Side-chain changes in a minibinder against a Mucispirillum DUF306 protein

The target is a DUF306 domain-containing protein from Mucispirillum, possibly a single domain of it: MKKLILSAVLLSLFIFGCKAGNMEEVINKKEYRLATNPKITIGFDNGSVFGSSGVNSYTGSYSIKNGSITFGNMGSTMMMGLEEDMDNETKYLSSLKESLPVKLDKDNNLLIGEYLFIPREK

The starting design is a 66-residue minibinder: SEEEREEAMELLRELEREALQLAMNGGDPEVIEELMEQIEEVVERLQEFGEPLYIFPYKFYFWPNN

This is the structural model for those sequences.
Amino acid sequence: MKKLILSAVLLSLFIFGCKAGNMEEVINKKEYRLATNPKITIGFDNGSVFGSSGVNSYTGSYSIKNGSITFGNMGSTMMMGLEEDMDNETKYLSSLKESLPVKLDKDNNLLIGEYLFIPREK
Amino acid sequence: SEEEREEAMELLRELEREALQLAMNGGDPEVIEELMEQIEEVVERLQEFGEPLYIFPYKFYFWPNN
């Protein structure tokens, strides 16, 4: 049996496994809450990002490349709330203006920059 | 009740997401206005539950790509 035939089989198995482990596929159609402030959430839907920044809702686009997530075309509602919540919201939304490292841990928690997001049950 | 408050909050987020997406994609202004009216009603209900949310004035904010 030639080495080429064995490599083709291994490549097929590898491709199938890599496809199943794609981060973008894992997070698609899912929502997360920030561990340190559950009022802040993030969700993903076919290239769109959405969530609550604490007081307001936001939406935009996202892309993941080389272990980093980048957000674009962002918009939010403009409500007023408690000063602390407004401050936290401003910090959060401002951080999304930068390209941020993004990782999944073994429990499917989502780390974006300094933010640890926990999967929502609903 | 707590359950009613959570339902109202979830409804608010759903309406806001729809309104934002329409506004960003050049959606029908009449549909957006109807959504904004529903949002105002839900915020009023949330205020009755003690949520410290205020919508004066209510607008969308968009920031350009980096």

The site lies mostly on the target's β-strands. The binder's first helix rests across target F50, S52, S57 and T59, while a loop and strand near its C-terminus follow target G72 to L82, pairing backbone to backbone along part of that stretch. All structures here are computed models, and the outcomes are predictions drawn from them rather than measurements. Each round mutates the baseline, the best design so far. Residues belong to the binder unless identified as the target's.

Round 1 makes Y61K, which ranks about the same as the starting design and is not kept. Either residue, sitting in the binder's strand, forms a backbone hydrogen bond with target S76 and lies against target M78. The long aliphatic stem of lysine appears to stand in for the ring.

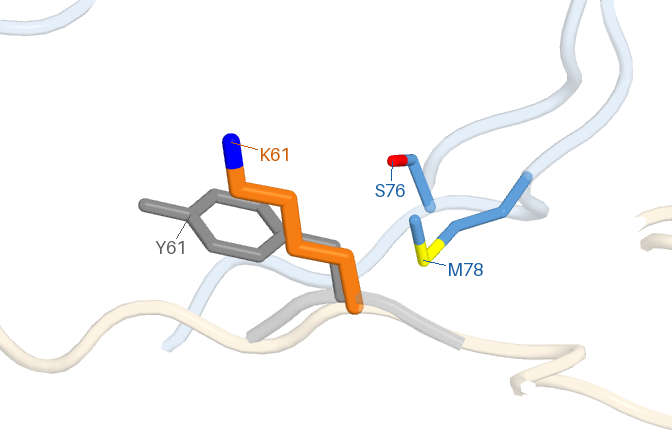
Y61K beside target S76 and M78, with the old side chain in gray, the new one in orange and target residues in blue. Each close-up shows one of several predicted models, with close polar atoms joined by dashes; only those that persist from model to model count as bonds in the text.

In round 2, Y54S is a predicted gain and enters the baseline. This loop position gives up its packing against target M80 but retains the backbone hydrogen bond to it. Elsewhere, Q21 gains packing and a hydrogen bond with target T59, and E16 loses its hydrogen bond to target T77. The ring seems dispensable, though the local contacts do not explain why removing it helps.

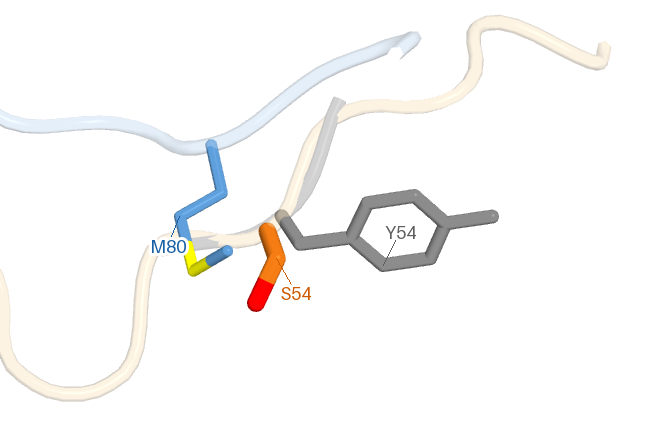
Y54S next to target M80.

Round 3 tries E16S, which ranks far worse and is discarded. From the first helix, glutamate hydrogen-bonds to target S57 and packs against target S57 and T77, whereas serine hardly reaches either. Nearby R13 also loses its hydrogen bonds to target S52 and G54. Serine is probably too short to span the gap.

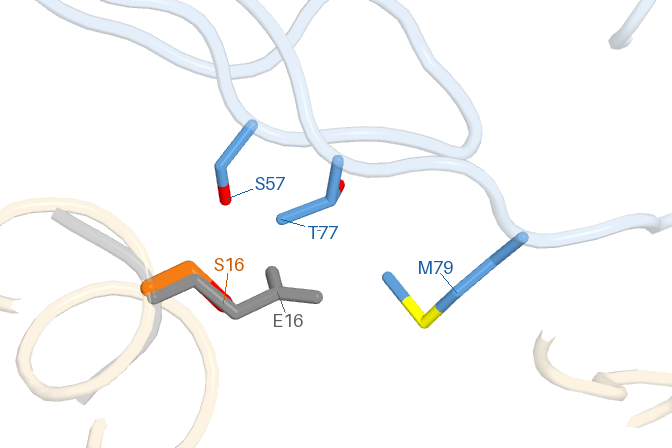
E16S with target S57, T77 and M79.

P64K, in round 4, brings a large predicted gain and is carried forward. Proline makes no lasting contact from this strand position, while lysine lies against target N73. The adjacent N65 gains hydrogen bonds to the backbone of target G72 and L96. Proline lacks an amide hydrogen and restricts backbone geometry, so replacing it plausibly lets the strand pairing extend.

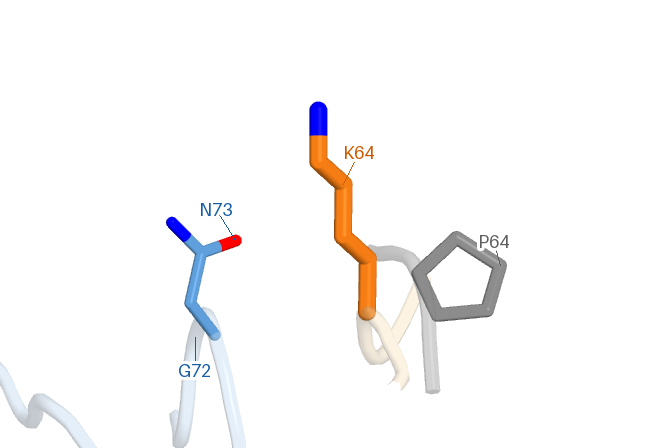
P64K alongside target G72 and N73.

Round 5 combines L12E/N65A, and the pair is computed to be strongly unfavorable, so neither stays. In the first helix, L12 only grazes target M79, and glutamate makes no stable contact. In the terminal loop, alanine preserves the packing and the backbone bond to target G72, but cannot supply asparagine's hydrogen bonds to the backbone of target F71 and L96. R13 also loses its hold on target S52. Either mutation could be responsible.

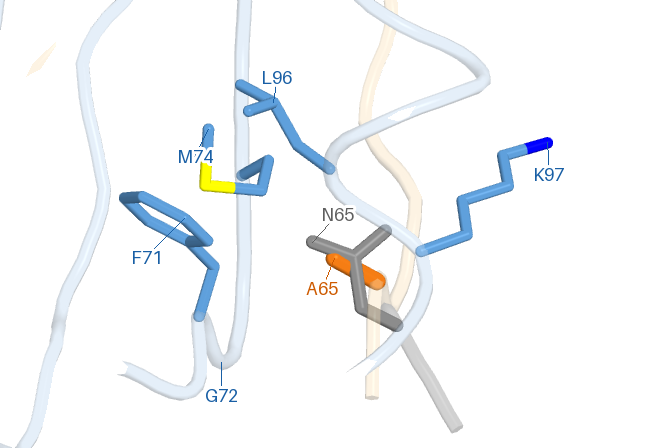
N65A among target F71, G72, M74, L96 and K97.

In round 6, F60L ranks worse and is set aside. Both side chains pack against target T77 from the strand, so the immediate contacts offer no explanation. The visible losses are at R13, which no longer packs against target S52 or bonds to the backbone of target G54.

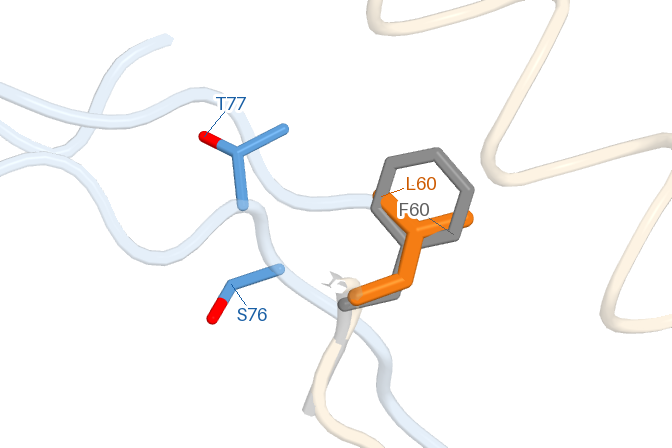
F60L near target S76 and T77.

Round 7 introduces M24F, which is expected to hurt greatly and is dropped. Methionine, in the first helix, touches target T59 and M74, and phenylalanine adds target G60 and N73. However, Y58 comes away from target T77 and M79, and R13 loses a hydrogen bond to target S57. The rigid ring may shift the binder where flexible methionine adapts.

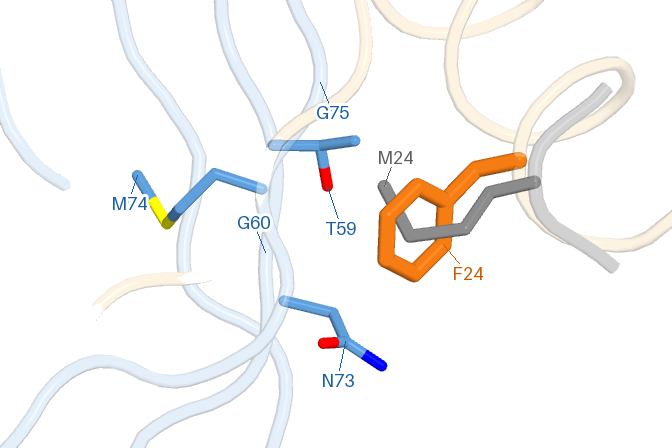
M24F with target T59, G60, N73, M74 and G75.

Round 8 applies Y61K to the Y54S/P64K baseline, with essentially no predicted change, and the baseline stands. The backbone bond to target S76 and the packing against target M78 again persist. K59 now also rests on target M78, without evident benefit.

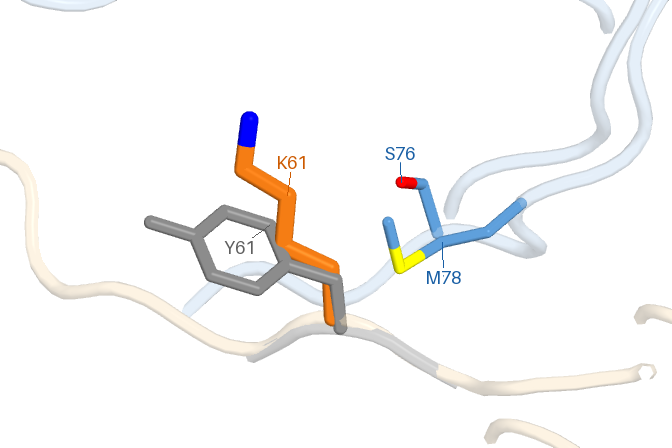
Y61K with target S76 and M78.

In round 9, P57V/K64N gives a large predicted loss and is not retained. The loop proline only brushes target M78, and valine has no consistent partner. Asparagine at 64 trades packing against target N73 for a hydrogen bond to its backbone. Meanwhile, N65 unpairs from target G72, Q21 loses its hydrogen bond to target T59, and E10 loses its salt bridge with target R120. Merely avoiding proline at 64 may not suffice, but the loop mutation could equally be the cause.

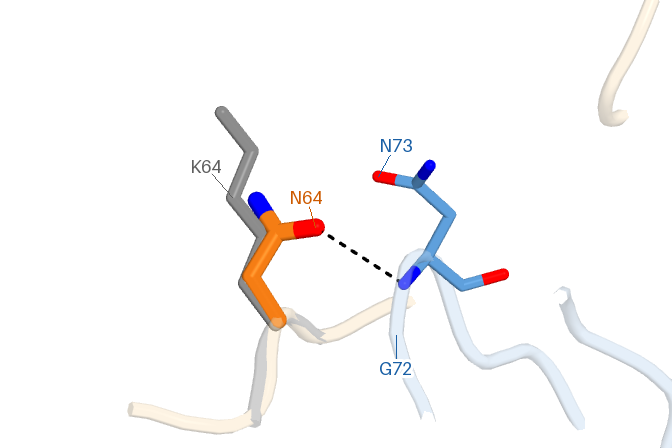
K64N beside target G72 and N73.

Round 10 tests F62L, which ranks far worse, leaving the baseline intact. Phenylalanine covers target G75 from the strand, and leucine fails to maintain that contact. The hydrogen bonds from N65 to target G72 and from Q21 to target T59 disappear as well. Glycine leaves its backbone exposed, a surface that probably suits a broad, flat ring better than a shorter, branched chain.

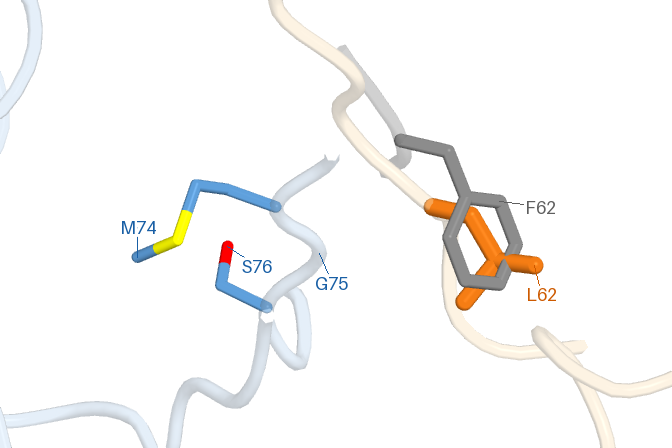
F62L with target M74, G75 and S76.

V43I/Y61K, in round 11, is computed to be favorable, and both mutations join the baseline. In the second helix, valine scarcely reaches target M79, whereas isoleucine, one carbon larger, packs against it. Lysine at 61 behaves as before, with K59 again touching target M78. Because Y61K alone is neutral on the same baseline in round 8, the gain likely comes from the hydrophobic contact of V43I, although the two may cooperate.

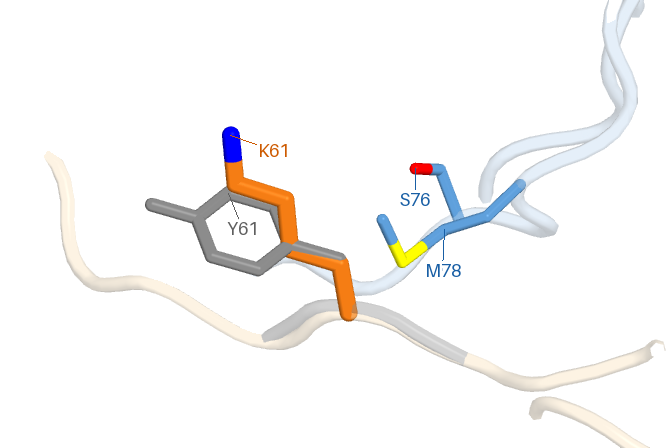
Y61K next to target S76 and M78.

Round 12 makes E16Q/F62H, a pair that is expected to hurt severely and is rejected. Glutamine hydrogen-bonds to target S57 and T77, yet R13 loses its bonds to target S52, V55 and S57. Histidine, smaller and more polar than phenylalanine, only skims target N73 to G75. These effects echo rounds 3 and 10, but their contributions cannot be separated.

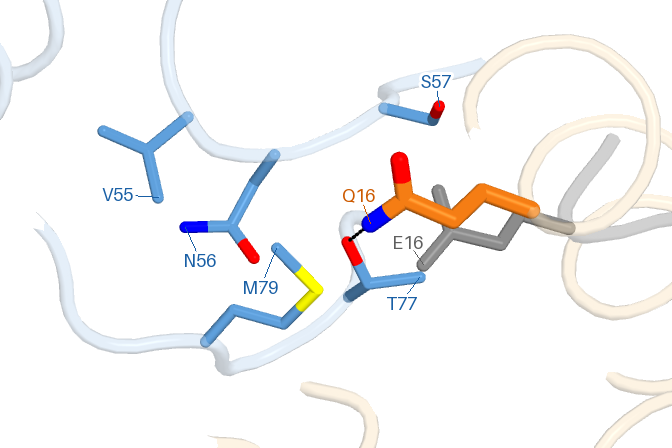
E16Q among target V55, N56, S57, T77 and M79.

Round 13 returns to F60L, which ranks about level with the current baseline and is not adopted. Leucine again preserves the packing against target T77, while the salt bridge from E10 to target R120 is lost. Taken with round 6, this suggests that the cost of leucine depends on the surrounding design.

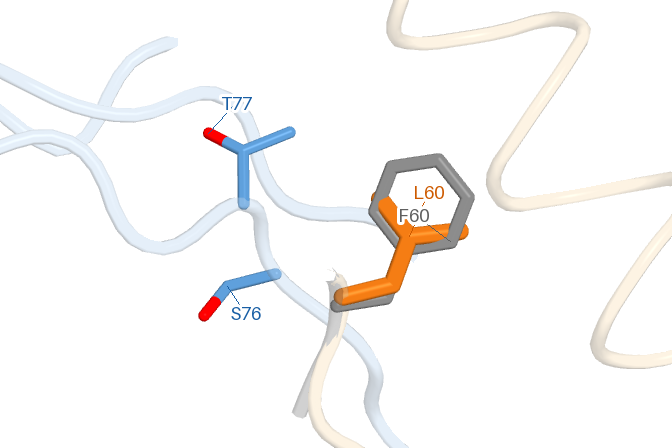
F60L beside target S76 and T77.

In round 14, Q38E is computed to be neutral, and glutamine remains. Neither side chain engages the target steadily from this position in the second helix, which is presumably why the added charge matters little.

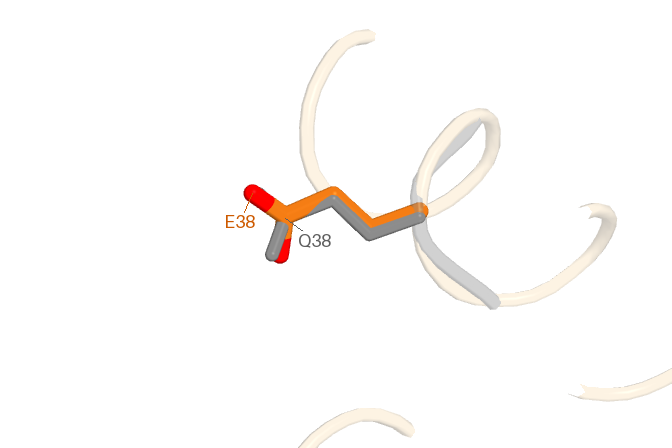
Q38E, with no target residue near enough to be drawn.

Round 15 pairs E16T/K59M, for a large predicted loss, and neither is kept. Threonine holds the hydrogen bond to target S57 but no longer packs against it, and R13 again loses its bonds to target S52, V55 and S57. In the loop, methionine still touches target M78, but the backbone bond to that residue passes from position 59 to F56. The helix mutation, the loop mutation or both may account for the loss.

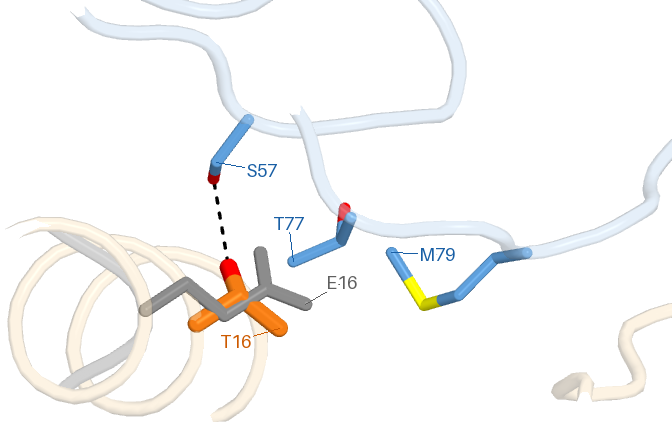
E16T with target S57, T77 and M79.

Round 16 places M24F on the current baseline, where it ranks far worse and is discarded. The ring adds target G60 to methionine's contacts, but R13 loses its hydrogen bond to target S57 and L20 separates from target T77. As in round 7, extra bulk here seems to disturb the seating of the first helix.

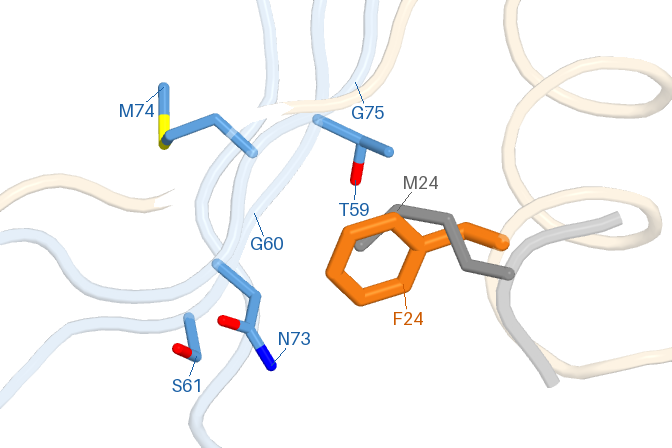
M24F among target T59, G60, S61, N73, M74 and G75.

The best design overall carries V43I/Y54S/Y61K/P64K and ranks far better than the start in predicted binding, with a confidently modeled interface: SEEEREEAMELLRELEREALQLAMNGGDPEVIEELMEQIEEVIERLQEFGEPLSIFPYKFKFWKNN

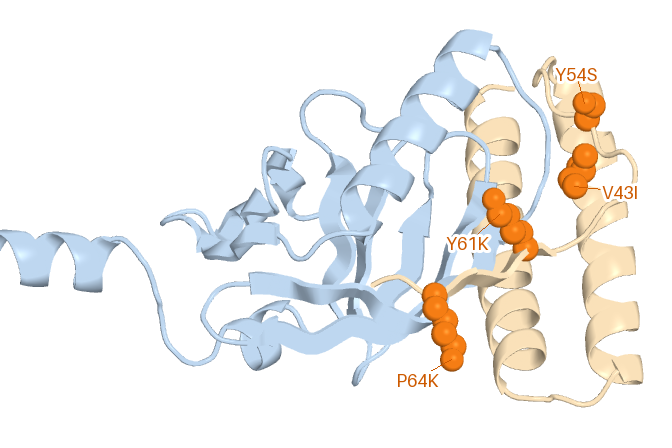
The final complex, with the target in pale blue, the binder in pale orange and side chains that differ from the start as orange spheres.

Against this target, the predictions favor a helix with polar anchors beside a strand that pairs with the target's backbone. On the helix they favor glutamate at 16, reaching target S57 and T77, and flexible methionine at 24, against target T59. Every design that replaces E16 also loses the hydrogen bond from R13 to target S52. The salt bridges from E10 and R17 to target R120 and D45, respectively, and the broad hydrophobic packing of L20 also line this face, though none is tested by mutation.

Along the strand and the loop beyond it, the favored arrangement has phenylalanine at 62 over target G75, the untested W63 against target M74 to S76, lysine at 64 beside target N73 and, probably, asparagine at 65 bonding to the target's backbone. Hydrophobic isoleucine at 43 appears to suit target M79. Positions 54 and 61 keep their backbone bonds without an aromatic ring, with serine preferred at 54 and either tyrosine or lysine accepted at 61. The predictions argue against proline at 64, a short side chain at 16, a smaller one at 62 and phenylalanine at 24, where added local contact comes with losses elsewhere on the interface.